Client: The target is the UPF0235 protein JCM17844_12950, from Alphaproteobacteria: MTASSPCFTAIEIFDRRPDGVRFSVKLTPKAASNMLDRVELDSDGAARLRVCVTVAPEKGKANKALIALLAKEFGLPKSTIHIQSGDTARLKTLHIDGDPDHLIDQLSRAMTRMSLGI

The starting design is a helical minibinder of 86 residues: SLLEEAKAIKKQMERSPIFKHYLKNPKRFRKVMFRAQDQFVHRLKRNGLKGKAKRVRRAYRKLRKKNLPPKDFASRFMEEVFRIAA

The two are predicted to dock like this:
């Protein structure tokens, strides 16, 4: 089945780092549902993940909801997920602490399961 | 199997609107292809296939030096990957 299938979309999004994995999201607060929406290109042609959360953007609520959603959908502890930049912006860079090769496999399987790949 | 995985990624790559955009942007193409081969090499190493991992890395480096247009690079690199995966 797809348990070990590679996902090209994951290759397009996730940057391997020595201490983990880094990727970009664009957050849409006050959405109808909490969901990982789609992959899109920014103006420079770099891929990023569009994420929807239902909460308002104020007082870090959107950031907390984002981290919780990513943790749930990717099967990761919340404590490993950090906002590297864009704390107050909708465009954010996330860092996930961990073994980068194990993380890449885990994230690829999740992307395939969620049909966010092609 | 390793070969089936490689064929699956090639098919996904060919269908990706994002990848088609990279074919027109050589700098982005090079970054994505480096990322792809690096992730695959590390995946092979984790699965105990160090010999195949070295062959993939070597094939990538050899083709990288040729400064091929993106479409030609992708085609030739995938041919090498299939040969190694068989």
């Amino acid at each position: 089945m797809t348990a070990s299938s590679p996902c090209f979309t994951a290759i397009e999004i996730f940057d391997r780092r020595p201490d983990g994995v880094r990727f970009s999201v664009k957050l849409t607060p006050k959405a109808a549902s909490n969901m990982l929406d789609r992959v899109e290109l920014d103006s420079d042609g770099a891929a990023r993940l569009r994420v929807c959360v239902t909460v308002a953007p104020e007082k870090g609520k959107a950031n907390k909801a984002l981290i919780a959603l990513l943790a749930k959908e990717f099967g990761l502890p919340k404590s490993t997920i950090h906002i590297q930049s864009g704390d107050t912006a909708r465009l954010k860079t996330l860092h996930i602490d961990g073994d980068p090769d194990h993380l890449i496999d885990q994230l690829s399987r999740a992307m395939t399961r969620m049909s966010l790949g092609i | 199997s390793l070969l089936e995985e490689a064929k699956a990624i090639k098919k996904q790559m060919e269908r990706s609107p994002i990848f088609k955009h990279y074919l027109k942007n050589p700098k982005r193409f090079r970054k994505v292809m480096f990322r792809a081969q690096d992730q695959f090499v590390h995946r092979l190493k984790r699965n105990g296939l160090k010999g195949k991992a070295k062959r993939v890395r070597r094939a990538y480096r050899k083709l990288r030096k040729k400064n091929l247009p993106p479409k030609d690079f992708a085609s030739r690199f995938m041919e090498e990957v299939f040969r190694i995966a068989a």

What is the site like?

Consultant: The target offers a hydrophobic stretch around P6, F8 and I11, with further nonpolar side chains at L41, A47 and I118. Its polar groups include acidic E12, D15, D101 and D105, basic R16 and R109, and H102. However believable they seem, the structures and binding effects here are all computed, and none is measured.

Client: The first step swaps R to F at position 43, in the binder's third helix. What happens?

Consultant: The starting design has no reliable placement on the target, so R43 has no contacts to describe. The variant ranks about the same, and the start remains the running best. F43 does lie against target M1, S4, S5 and P6, but perhaps the end of a chain offers too little to grip.

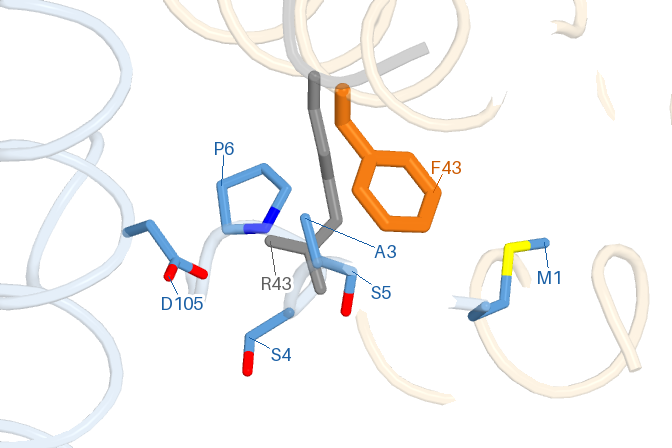
R to F at position 43, with the old side chain gray, the new one orange, and target residues including M1, S4, S5 and P6 blue. Each close-up shows one of several predicted models, with close polar atoms joined by dashes; the discussion ignores those that don't recur across predictions.

Client: What about F to V at position 19, in the second helix?

Consultant: F19 has no dependable partners in the starting design. Valine ranks worse. The binder's placement stays uncertain, so the loss of hydrophobic bulk is only a possible cause.

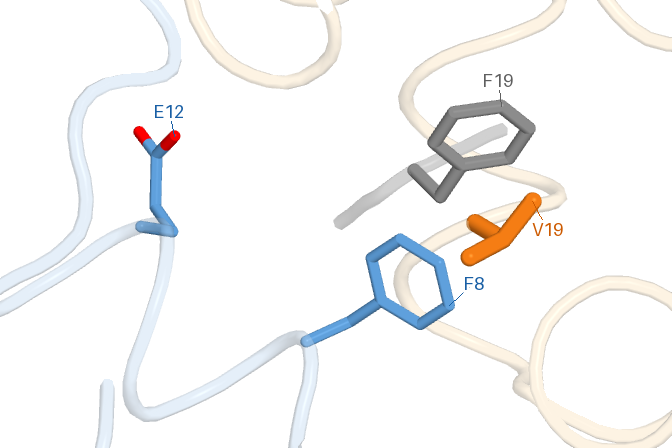
F to V at position 19, with target F8 and E12.

Client: And R to L at position 46, in the third helix?

Consultant: What R46 touches is also unresolved. The swap comes out behind in the prediction. It removes a positive charge, but leaves no trustworthy interface from which to read a reason.

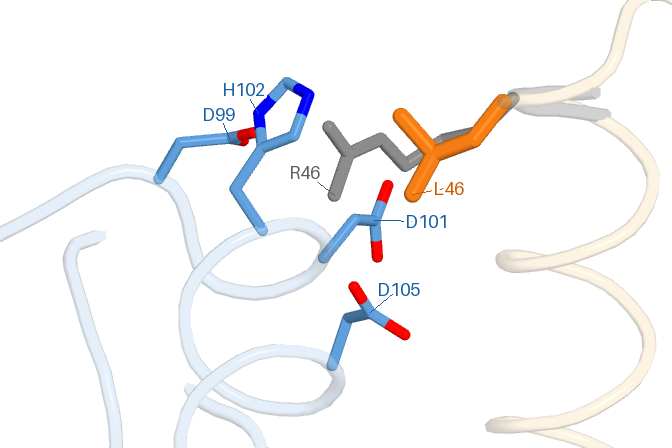
R to L at position 46, with target D99, D101, H102 and D105.

Client: How does a charge reversal fare, E to R at position 5?

Consultant: E5 sits in the first helix, with no established partner. The design ranks worse with arginine. It still has no clear position on the target, so I cannot blame a particular charge pair.

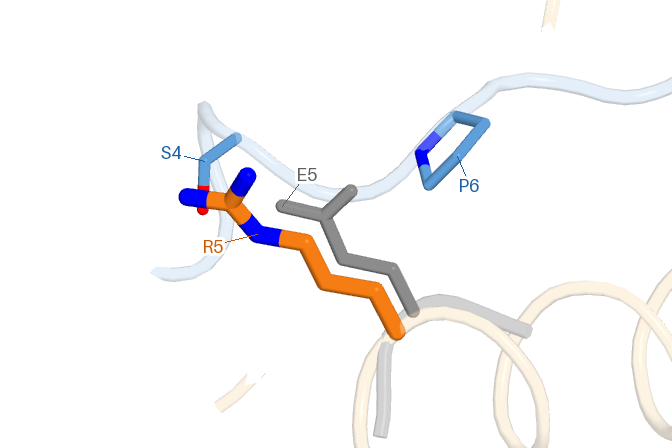
E to R at position 5, with target S4 and P6.

Client: In that same helix, M to L at position 13?

Consultant: No contacts can be assigned to M13 here. Leucine comes out behind in the prediction. A branched side chain may fit differently from flexible methionine, but the complex is too uncertain to say.

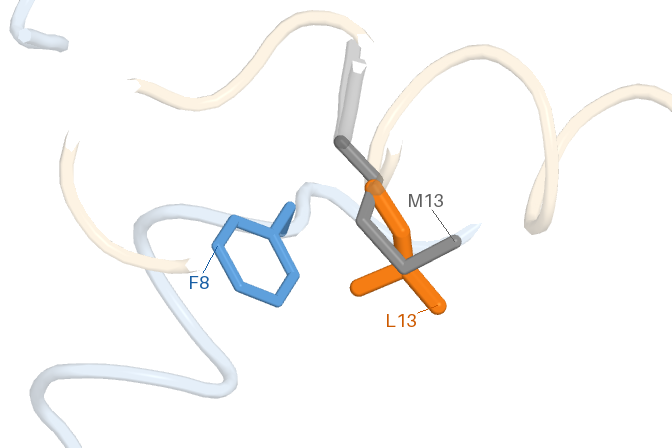
M to L at position 13, with target F8.

Client: What does I to K at position 9 do?

Consultant: I9 is another first-helix residue without defined partners. This variant ranks worse and does not settle on the target. Putting a charge on a hydrophobic face could be the cost.

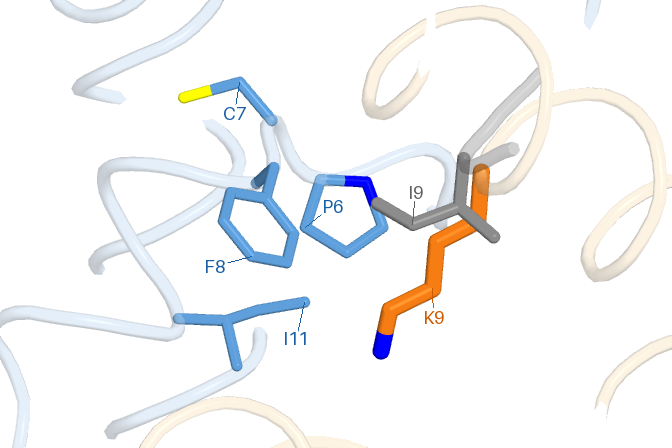
I to K at position 9, with target P6, C7, F8 and I11.

Client: Back in the third helix, R to Q at position 35?

Consultant: The partners of R35 are unknown at this stage. With glutamine, which is shorter and neutral, the design falls behind in the prediction. No reliable contacts emerge to explain why.

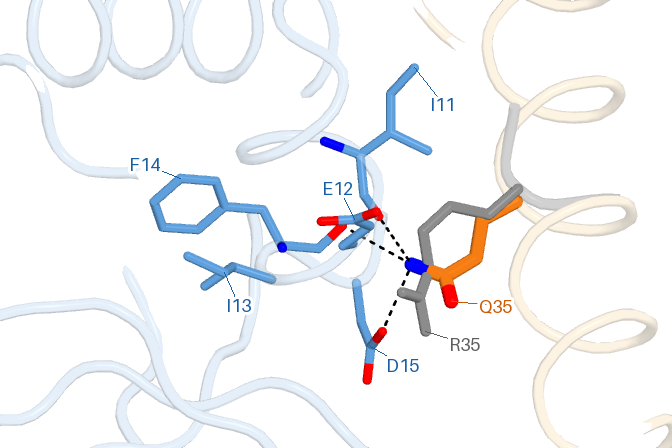
R to Q at position 35, with target I11, E12, I13, F14 and D15.

Client: And R to T at position 46?

Consultant: Again R46 has no defined contacts, and the swap ranks worse, with the placement unresolved. Since leucine and threonine both lose ground, arginine's charge or reach may be useful here.

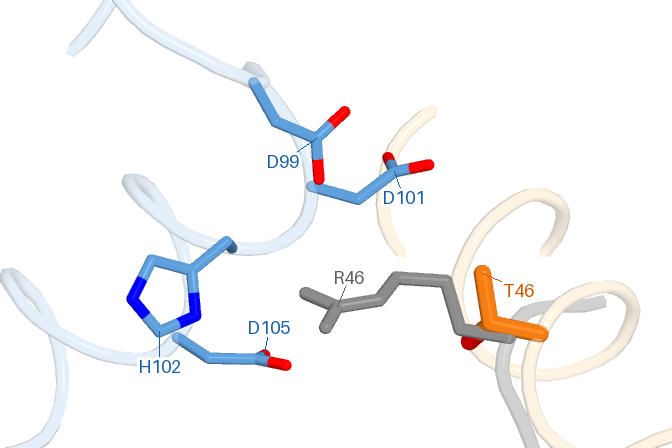
R to T at position 46, with target D99, D101, H102 and D105.

Client: What about A to L at position 36, also in the third helix?

Consultant: The running best is still the start, where A36 has no assignable partner. The modelled interface improves greatly, and this becomes the running best. The binder now takes a defined position, with L36 against target I11. Leucine probably reaches a hydrophobic surface that alanine is too short to cover.

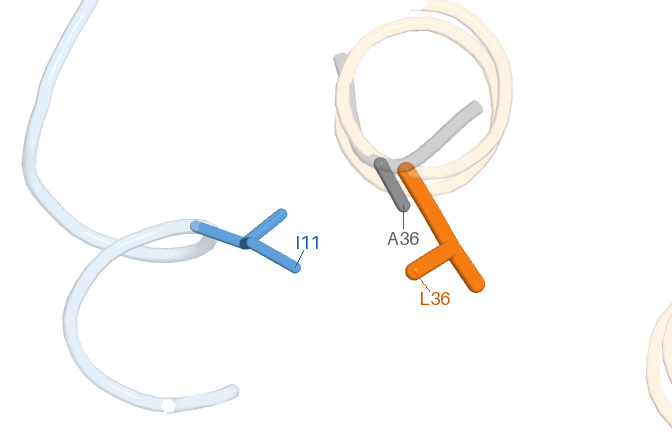
A to L at position 36, with target I11.

Client: With L36 carried forward, what does E to L at position 5 do?

Consultant: E5 now hydrogen bonds to target S4 and rests on P6. The modelled interface deteriorates sharply. L5 touches target S5 and P6, but its side chain cannot hydrogen bond. Binder I9 and Q12 also lose contacts with target P6, and binder S16 with F8, suggesting that the first helix sits less well.

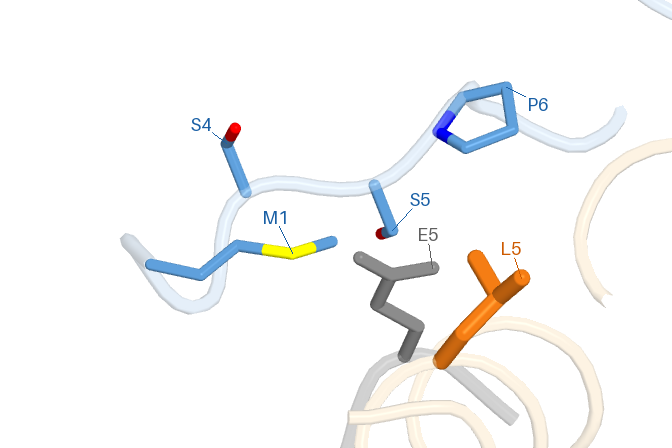
E to L at position 5, with target M1, S4, S5 and P6.

Client: And D to L at position 38, in the third helix?

Consultant: D38 forms a salt bridge with target R16. Leucine ranks far worse. It finds no lasting partner, and although binder E5 and Q39 gain contacts, binder I9 comes away from target C7 and F8. Losing the charge pair with no packing from leucine in return is the likely cost.

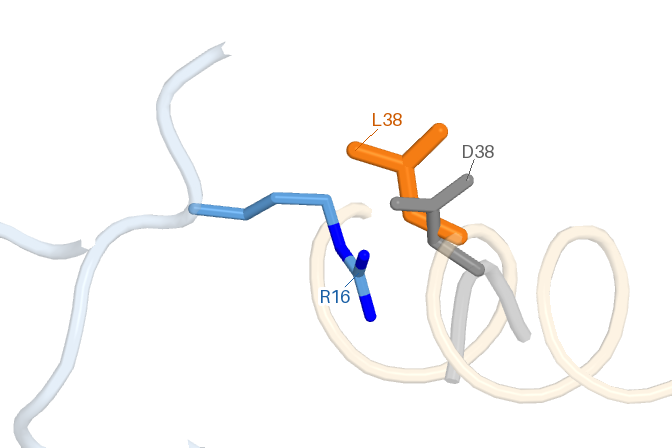
D to L at position 38, with target R16.

Client: One turn along, H to Y at position 42?

Consultant: H42 leans on target R16. Tyrosine comes out far ahead in the prediction and joins L36 in the running best. Y42 lies against target D101, H102 and D105, and hydrogen bonds to H102. Elsewhere, binder E5 gains a salt bridge with target R109, binder I18 meets A47, and the binder's F19 backbone bonds to E12, while binder R35 and R46 each give up a contact. The larger ring seems to engage the target helix and reseat the whole binder.

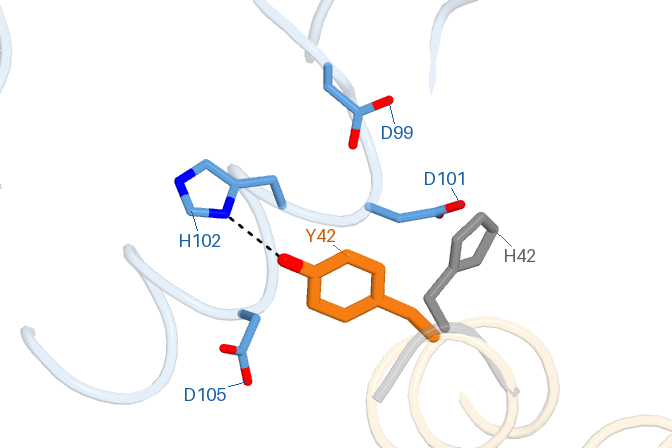
H to Y at position 42, with the old binder laid onto the new pose and target D99, D101, H102 and D105 drawn.

Client: On that design, what about D to Y at position 38?

Consultant: D38 still pairs with target R16, and is also near the like charge of target D101. The swap ranks far worse. Y38 touches both and hydrogen bonds to D101, but the salt bridge is gone, as are binder E5's bridge to R109 and binder Q39's bonds to the target backbone. Both swaps at 38 suggest that the acid is worth more than added bulk.

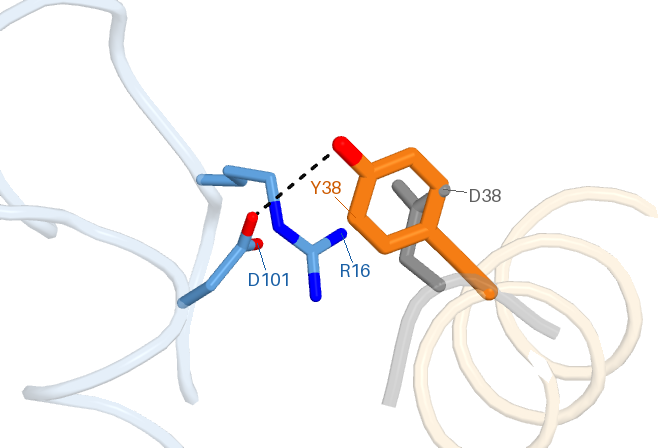
D to Y at position 38, with target R16 and D101.

Client: How does F to W at position 19 fare?

Consultant: F19 sits against target F8, and its backbone hydrogen bonds to target E12. With tryptophan the modelled interface deteriorates badly. W19 holds no consistent contact, and binder E5, Y22 and R28 lose polar links, despite new contacts from binder P17 and R43. Valine also ranks worse, on the starting design, so phenylalanine may be close to the size that fits.

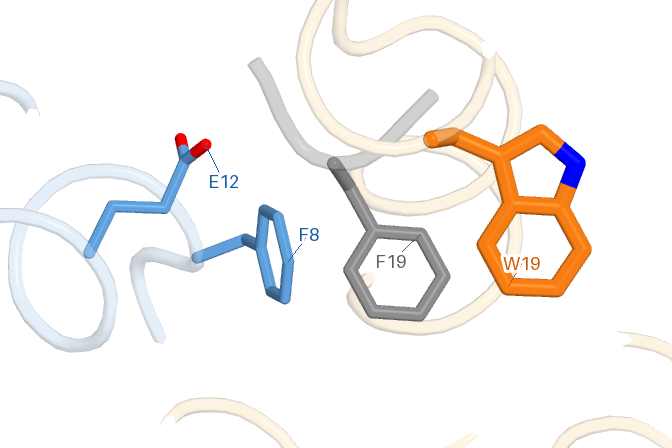
F to W at position 19, with target F8 and E12.

Client: What about N to G at position 67?

Consultant: N67 is in a binder loop and makes no sustained contact with the target. The prediction is essentially level, so the running best keeps asparagine. Glycine makes no contact either, which probably explains the indifference.

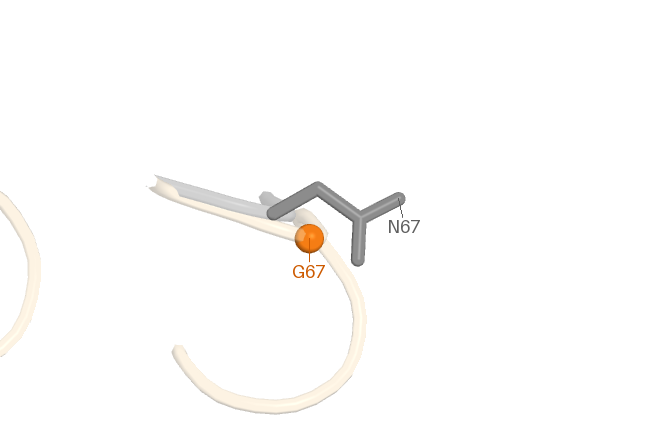
N to G at position 67, with no target residue near enough to draw.

Client: And S to F at position 16, in the loop after the first helix?

Consultant: S16 tucks against target F8 and hydrogen bonds to E12. The variant comes out far behind in the prediction, and the binder can no longer be placed reliably. Phenylalanine lacks the hydroxyl and plausibly crowds a tight spot.

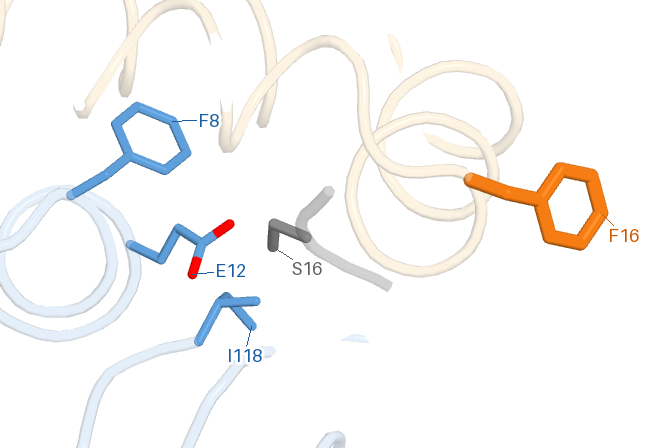
S to F at position 16, with the variant laid onto the earlier design's pose and target F8, E12 and I118 drawn.

Client: What does Q to Y at position 39 do, in the third helix?

Consultant: Q39 touches target I11, I104 and D105, and hydrogen bonds to the backbone of D101 and D105. Tyrosine ranks better and enters the running best. Y39 covers target P6, I11 and D105, and hydrogen bonds to D105 and R109. Binder R35 regains its bond to the target's E12 backbone, though binder I9, Y22 and R28 shed contacts. A ring tipped with a hydroxyl likely suits this border between hydrophobic and charged surface.

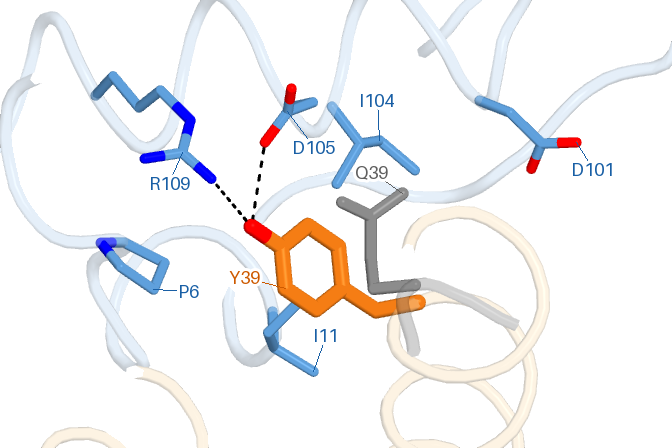
Q to Y at position 39, with target P6, I11, D101, I104, D105 and R109.

Client: And K to Y at position 50, in the fourth helix?

Consultant: K50 has no regular partner on the target. The ranking hardly moves, and the swap is not kept. Y50 finds no partner either, so the ring presumably has nothing to cover.

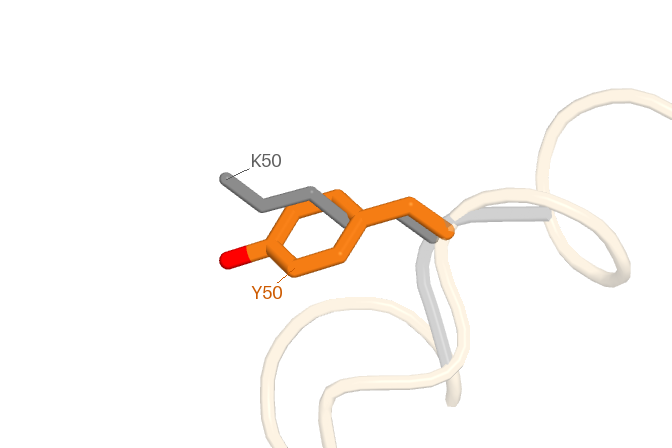
K to Y at position 50, with no target residue near enough to draw.

Client: Which design is best overall?

Consultant: The one carrying A to L at position 36, Q to Y at position 39 and H to Y at position 42. It ranks far better than the start, and its interface is predicted with confidence. Its sequence is: SLLEEAKAIKKQMERSPIFKHYLKNPKRFRKVMFRLQDYFVYRLKRNGLKGKAKRVRRAYRKLRKKNLPPKDFASRFMEEVFRIAA

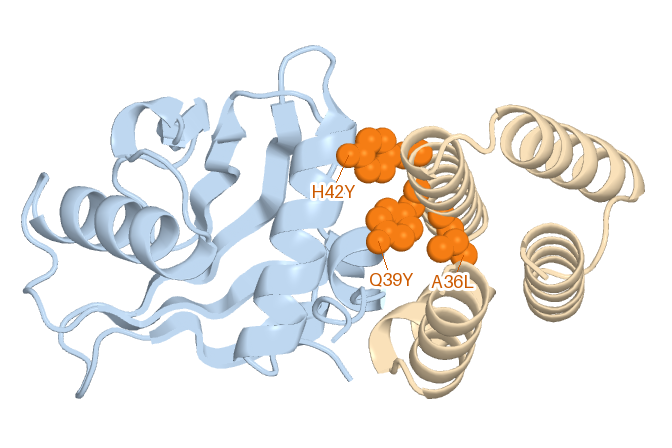
The whole final complex, with the target pale blue, the binder pale orange, and the changed side chains L36, Y39 and Y42 as orange spheres.

Client: So what does this target want from a binder?

Consultant: The predictions favor hydrophobic cover for target P6, F8 and I11. Binder L36 meets both F8 and I11, while I9, M13, F19 and V32 of the binder gather around F8. Toward the target helix that runs through D101, D105 and R109, they favor tyrosines at binder positions 39 and 42, which combine a broad ring with a polar tip.

They also favor keeping the binder's polar partners: E5 for target R109, a small S16 for E12, and R35 for D15 and the nearby backbone. D38 seems worth retaining too, although its bridge to target R16 is not among the final contacts.

The things to avoid are extra bulk at binder position 16, a larger or smaller residue at 19, and leucine in place of the acids at 5 and 38, or tyrosine at 38. Less certainly, the same goes for a positive charge at 5 or 9, leucine at 13, and losing arginine at 35 or 46. Swaps away from the interface, at 50 and 67, leave predicted binding about where it is.